Scientist: How does the starting minibinder sit on this bacterial cobalamin adenosyltransferase?

Target: MVTLADARRVIAAAEQKAGEIGQPMNIAVADAGGNLVAHVRMDGAWMGSVDISIKKAWTSRAFDIATKDLAPLSQPGKDFFGIHASNDGRVMIFAGGIPLKRDGQVVGAIGVSGGSGKQDHEVAEAGAKAF

Starting binder: SKLSKKEIKEAQKEAREEMKEFRAYMEADIKAGYLPGLDNYLAYLDDMIMNARSQYKKGRYSKEFLEGMEEDYKEIRKIILEAIANQ

Here is the predicted structure of the unmutated complex.
């Protein structure tokens, strides 16, 4: 189970990475049900990225995949083409979502938004590593 | 601290490639009729341009590079808004 203490630890590590790369972020942590546990918007991060970060966390848990890996599977001719339109348009196919695993099981996810896809993933990875 | 000229050039190339990939995904979904979630594309596009504007203000993108990103943003935003309006 992803506790608030877990979420705060994950977010702190992600914030540290965001600071190192010089890109303010929105960082969300969701539990096993895809429900938001905690979110921070770093000073200077855009409000429009709040919802995006939450959707990236939700998406990553809903499909048990890093969202960066979902995008190429969502191209024409691939098995997940059109997936972004499923679940009332909630699926976010862009980098920044990573599952949180404990004892080999996905128990939640982190979602990061505010920079490039590469930056979002790097920040999310730093957070996930601290889980 | 300041990025090197090489790091700036690489960051601009990556941002341009990300915009091209985004556009390709967005246009494919619209053409196929997968229209729910277009507001997510719009929000992500706004995020990308806000990042580009921030990088320019920090001296990490040239004015010319930002202008190219702004032109792409305007074209792509128009496509998304027209698709939303035609749902």

Colleague: Two helices and their connecting loop form the interface. The first helix and loop run from the target's Lys118 past Phe94 to Phe81 and His84, while the second helix meets the target's Lys55, Ile52, Trp46 and Gln23. Every structure and effect on binding here comes from computation, not experiment.

Scientist: What does D39W do in the opening round?

Colleague: It brings a large predicted loss. The binder's Asp39, in the second helix, has no stable target contact, and with tryptophan no reliable binding arrangement emerges. The bulky ring may not fit.

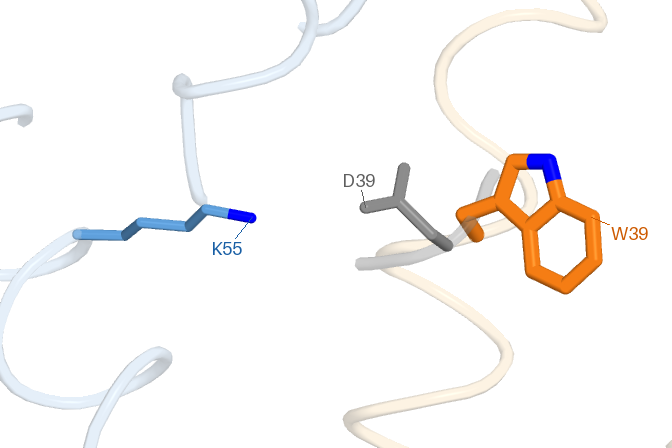
D39W near the target's Lys55, with the old side chain gray, the new one orange and target residues blue. These views use one predicted model apiece and draw its polar contacts as dashes; the description keeps to bonds found in a majority of the models.

Scientist: And P36K, in the loop?

Colleague: Predicted binding is essentially unchanged. Lysine keeps proline's contact with the target's Ala85 and adds a salt bridge to its Asp88. However, binder residues 29, 34 and 36 lose hydrogen bonds to the target's His84, while Gly37 gains one. These changes may cancel, and the baseline stays.

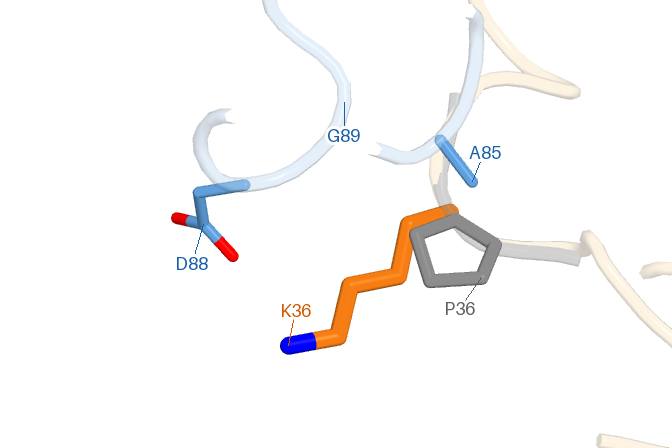
P36K beside the target's Ala85, Asp88 and Gly89.

Scientist: What about K20R, D29V, A52V and Q55M together?

Colleague: They give a large predicted gain and become the baseline. Binder positions 20 and 52 make no lasting target contact either way, and Met55 gives up glutamine's hydrogen bond to the target's Gln23. Val29 trades aspartate's hydrogen bond to the target's His84 for packing against both that ring and Phe81. The binder's Tyr25 shifts to hydrogen-bond with His84 and touch the target's Phe81 and Ile93. Better packing is plausible, but no single substitution can take the credit.

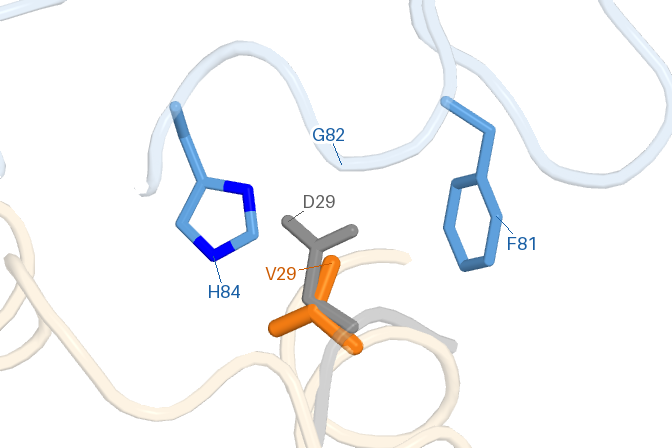
D29V with the target's Phe81, Gly82 and His84.

Scientist: How does E18P fare in the first helix?

Colleague: The prediction hardly moves, so the baseline stands. Proline loses glutamate's contact with the target's Ser116 and its hydrogen bond to the Gly117 backbone. The binder's Asn51 also loses its bond to the target's Gln23. These links appear dispensable here.

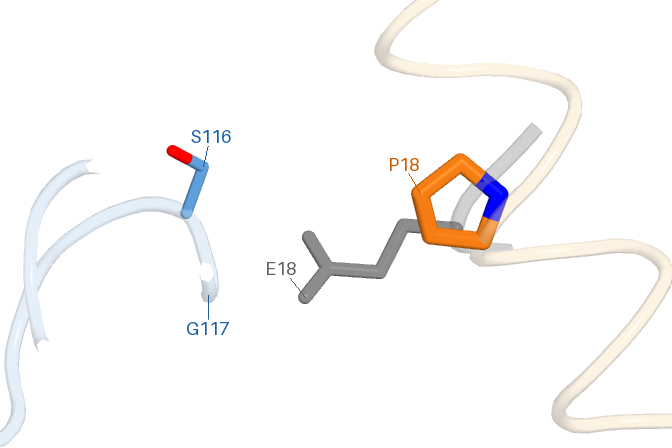
E18P near the target's Ser116 and Gly117.

Scientist: K58Q, in the second helix?

Colleague: No real change is predicted, and it is set aside. Lysine hydrogen-bonds to the backbone of the target's Gly22, which glutamine only grazes. That bond probably adds little.

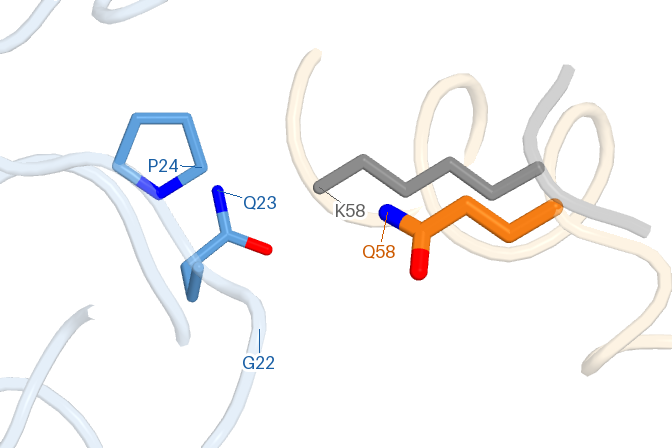
K58Q beside the target's Gly22, Gln23 and Pro24.

Scientist: What happens with M50A?

Colleague: Predicted binding holds level, as does the baseline. Alanine still rests against the target's Trp46, so methionine's extra length seems unnecessary.

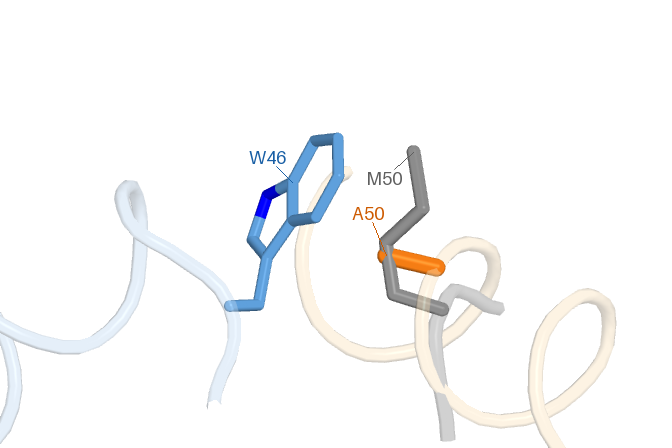
M50A next to the target's Trp46.

Scientist: Suppose the second helix takes N40V, A43F, Y44M and N51H.

Colleague: That is predicted to diminish binding sharply. Val40 cannot make asparagine's hydrogen bonds to the target's Lys55 and Gly89 backbone. Phe43 reaches the target's Trp46, where alanine just brushed Ile52. Met44 keeps tyrosine's contacts with the target's Ile52 and Phe94 but loses Met92, while His51 preserves the bond to its Gln23. Lost polar pairing or crowding could be responsible, but this round cannot separate them.

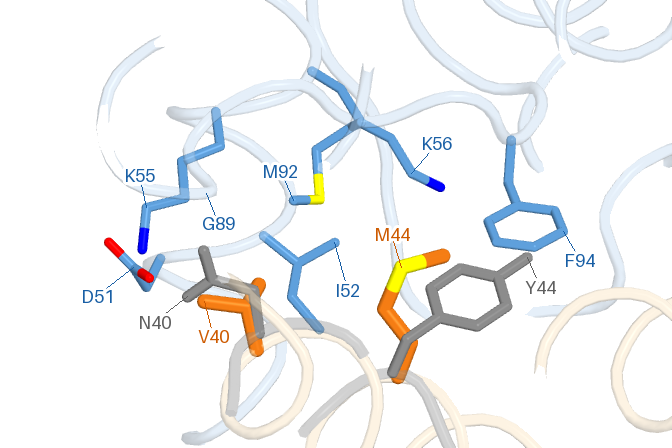
N40V and Y44M among the target's Ile52, Lys55, Gly89, Met92 and Phe94.

Scientist: And R60Q, in the loop after that helix?

Colleague: It is neutral in the prediction and is not kept. Glutamine drops arginine's hydrogen bond to the target's Gly22 backbone, again suggesting that this edge matters little.

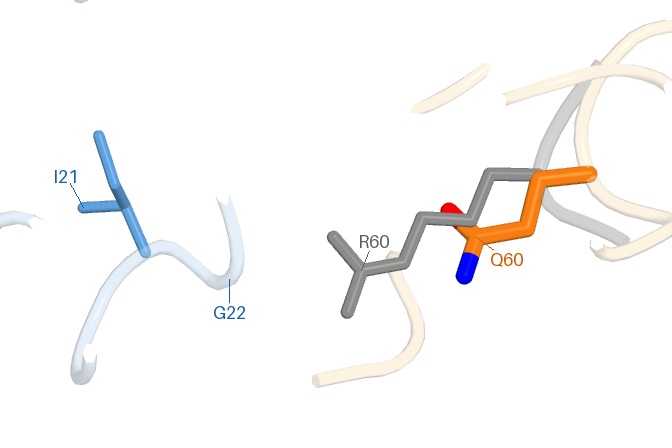
R60Q near the target's Ile21 and Gly22.

Scientist: What does Y25I do?

Colleague: It causes a large predicted loss. Isoleucine still touches the target's Ile93 and Phe94 and picks up Gln75, but loses Phe81 and the hydrogen bond to His84. Tyrosine probably suits this site because its ring spans hydrophobic neighbors while its hydroxyl offers a polar partner.

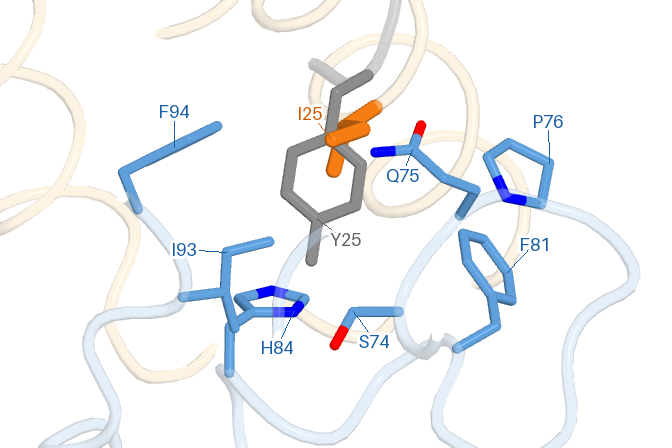
Y25I among the target's Gln75, Phe81, His84, Ile93 and Phe94.

Scientist: How about A11E, early in the first helix?

Colleague: It is predicted to boost binding, and it joins the baseline. Alanine has no persistent partner, whereas the longer glutamate hydrogen-bonds to the target's Gln119, likely extending the interface. The binder's Met55 also settles against the target's Gln23.

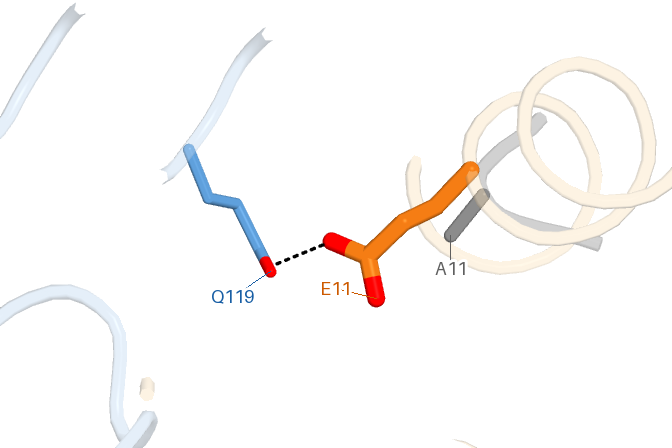
A11E with the target's Gln119.

Scientist: Now E18K, Y25W, G37A and M55F together?

Colleague: The result is a large predicted loss. In the baseline, the binder's Glu18 bonds to the target's Gly117, Tyr25 engages its Phe81 and His84, Gly37 skims its Gly89, and Met55 meets its Gln23. The variant has no dependable placement, so its contacts cannot be compared. Replacing Tyr25 is a suspect, though only one of several.

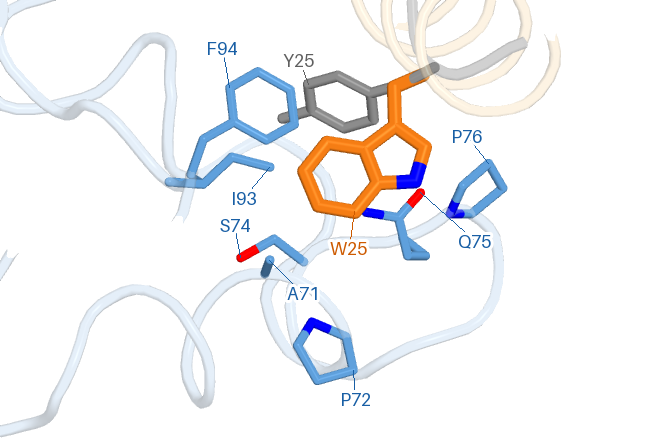
Y25W, with the variant laid onto the earlier design's pose, near the target's Gln75, Pro76, Ile93 and Phe94.

Scientist: What about A43G?

Colleague: It is predicted to diminish binding. Both residues only lightly touch the target's Trp46 and Ile52, so contacts do not explain it. Glycine's flexibility may destabilize the second helix.

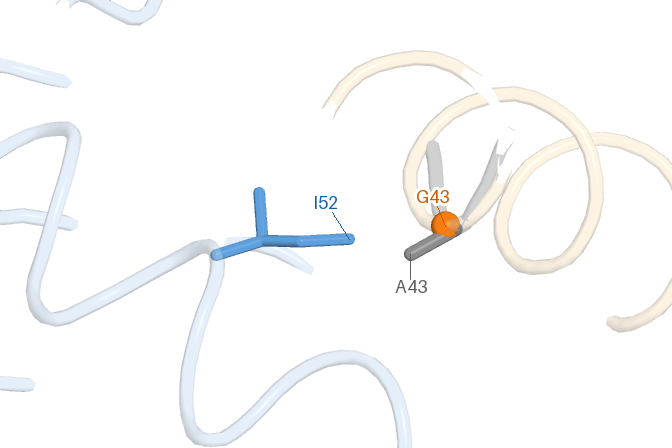
A43G beside the target's Ile52.

Scientist: And V29P?

Colleague: A large loss is predicted. Proline still meets the target's Phe81 and His84, but the binder's Tyr25 loses its contact with the former and its bond to the latter. Proline lacks the backbone hydrogen a helix needs, so it may distort this stretch.

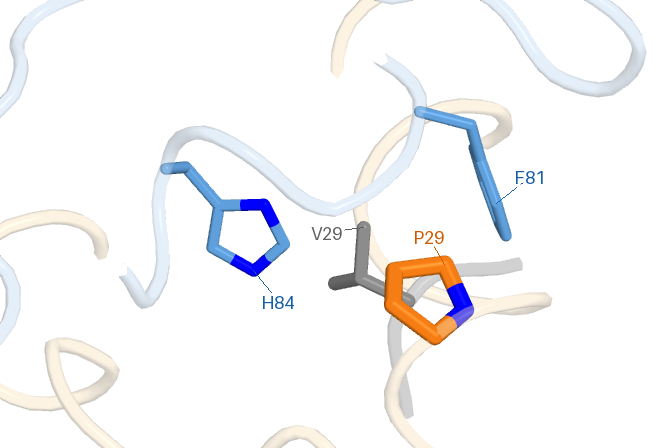
V29P against the target's Phe81 and His84.

Scientist: How does D46V turn out?

Colleague: It is predicted to diminish binding greatly. Valine, like the binder's original aspartate, lies against the target's Trp46, so the contacts leave this unexplained. The negative charge may matter.

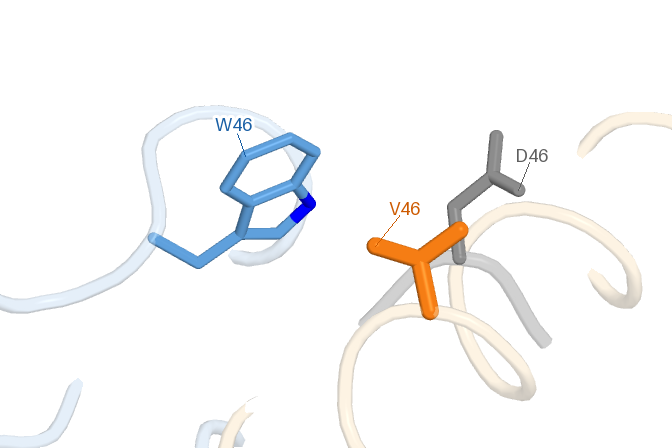
D46V next to the target's Trp46.

Scientist: What does Y34N do in the connecting loop?

Colleague: It gives a predicted loss. Asparagine keeps the backbone hydrogen bond to the target's His84, but tyrosine's packing against Phe81, Gly82 and His84 disappears. The broad ring evidently contributes something the backbone cannot.

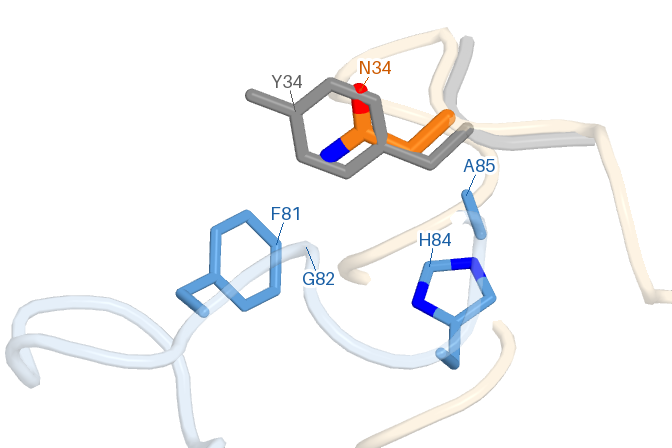
Y34N near the target's Phe81, Gly82, His84 and Ala85.

Scientist: What if E11S, A32L, Y44M and D46N are combined?

Colleague: Together they produce a large predicted loss. Ser11 loses the bond to the target's Gln119, and Asn46 leaves its Trp46. Leu32 still touches the target's Phe81, and Met44 retains its Ile52, Met92 and Phe94. The changes at 11 and 46 fit earlier rounds, but neither is isolated here.

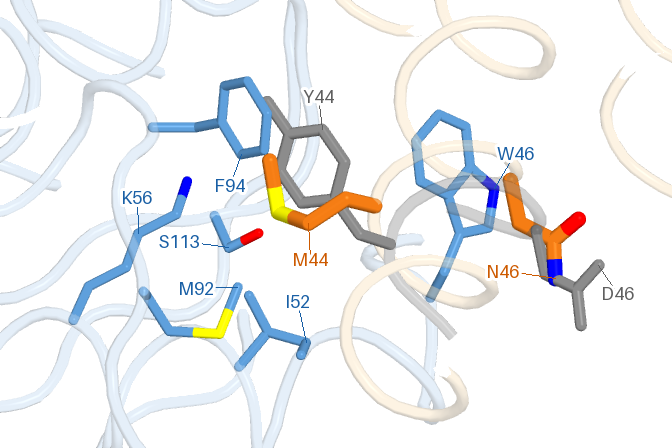
Y44M and D46N among the target's Trp46, Ile52, Met92 and Phe94.

Scientist: And P36K on the present baseline?

Colleague: It yields a predicted gain and is carried forward. Proline touches only the target's Ala85, while lysine also reaches Gly89 and forms a salt bridge with Asp88. This time no hydrogen bonds to the target's His84 are sacrificed, which may let the charge pair pay off. A substitution's value can depend on its neighbors.

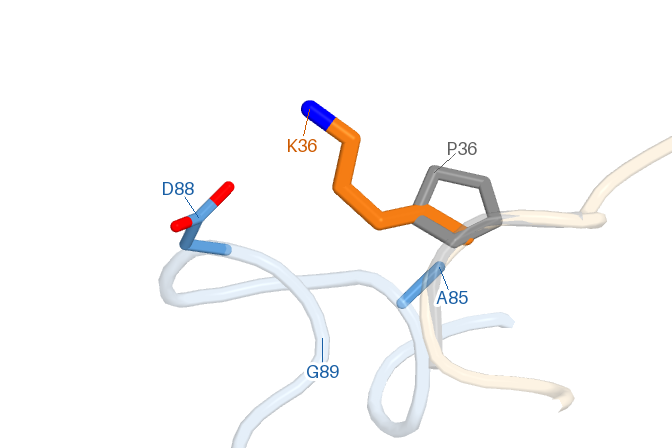
P36K with the target's Ala85, Asp88 and Gly89.

Scientist: What about V29E?

Colleague: It is predicted to diminish binding substantially. Glutamate keeps valine's partners, the target's Phe81 and His84, and adds hydrogen bonds to His84 and the Gly82 backbone. Yet the binder's Tyr34 stops packing against His84, and Lys36 loses the target's Gly89. Burying a charge may cost more than the new bonds return.

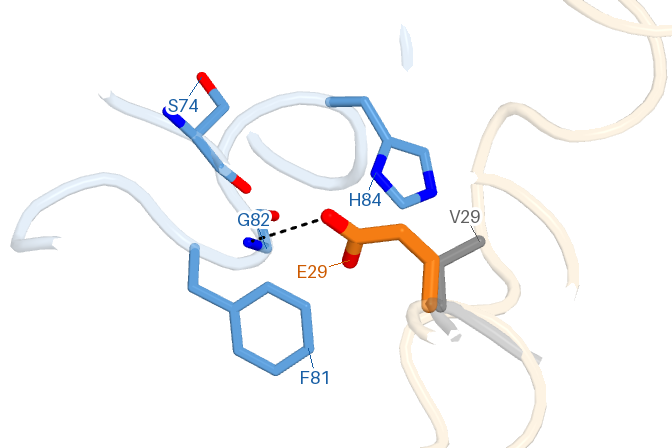
V29E among the target's Ser74, Phe81, Gly82 and His84.

Scientist: Which design comes out best overall?

Colleague: The one carrying A11E, K20R, D29V, P36K, A52V and Q55M. It shows a large predicted gain over the start, with a confidently modelled interface.

Final binder: SKLSKKEIKEEQKEAREEMREFRAYMEAVIKAGYLKGLDNYLAYLDDMIMNVRSMYKKGRYSKEFLEGMEEDYKEIRKIILEAIANQ

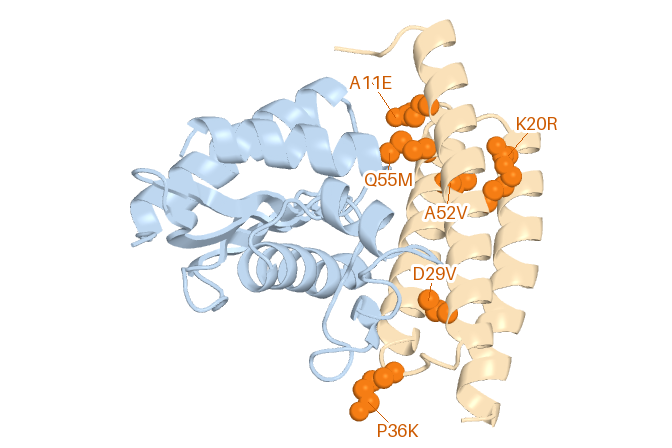
The final complex, with the target pale blue, the binder pale orange and side chains that differ from the start as orange spheres.

Scientist: So what does this target want from a binder?

Colleague: The predictions favor close packing around the target's Phe81, His84, Ile93 and Phe94, with tyrosines at binder positions 25 and 34 and a compact hydrophobic valine at 29. They also favor a glutamate at 11 reaching the target's Gln119, a lysine at 36 pairing with its Asp88, and an aspartate at 46 beside its Trp46. The binder's Asn40, Tyr41, Tyr44 and Asp47 line the interface too, though none is tested alone.

Binder positions 18, 50, 58 and 60 tolerate the individual substitutions tried. The predictions argue against tryptophan at 39, glycine at 43, valine at 46, proline or glutamate at 29, and giving up the aromatic ring at 25 or 34.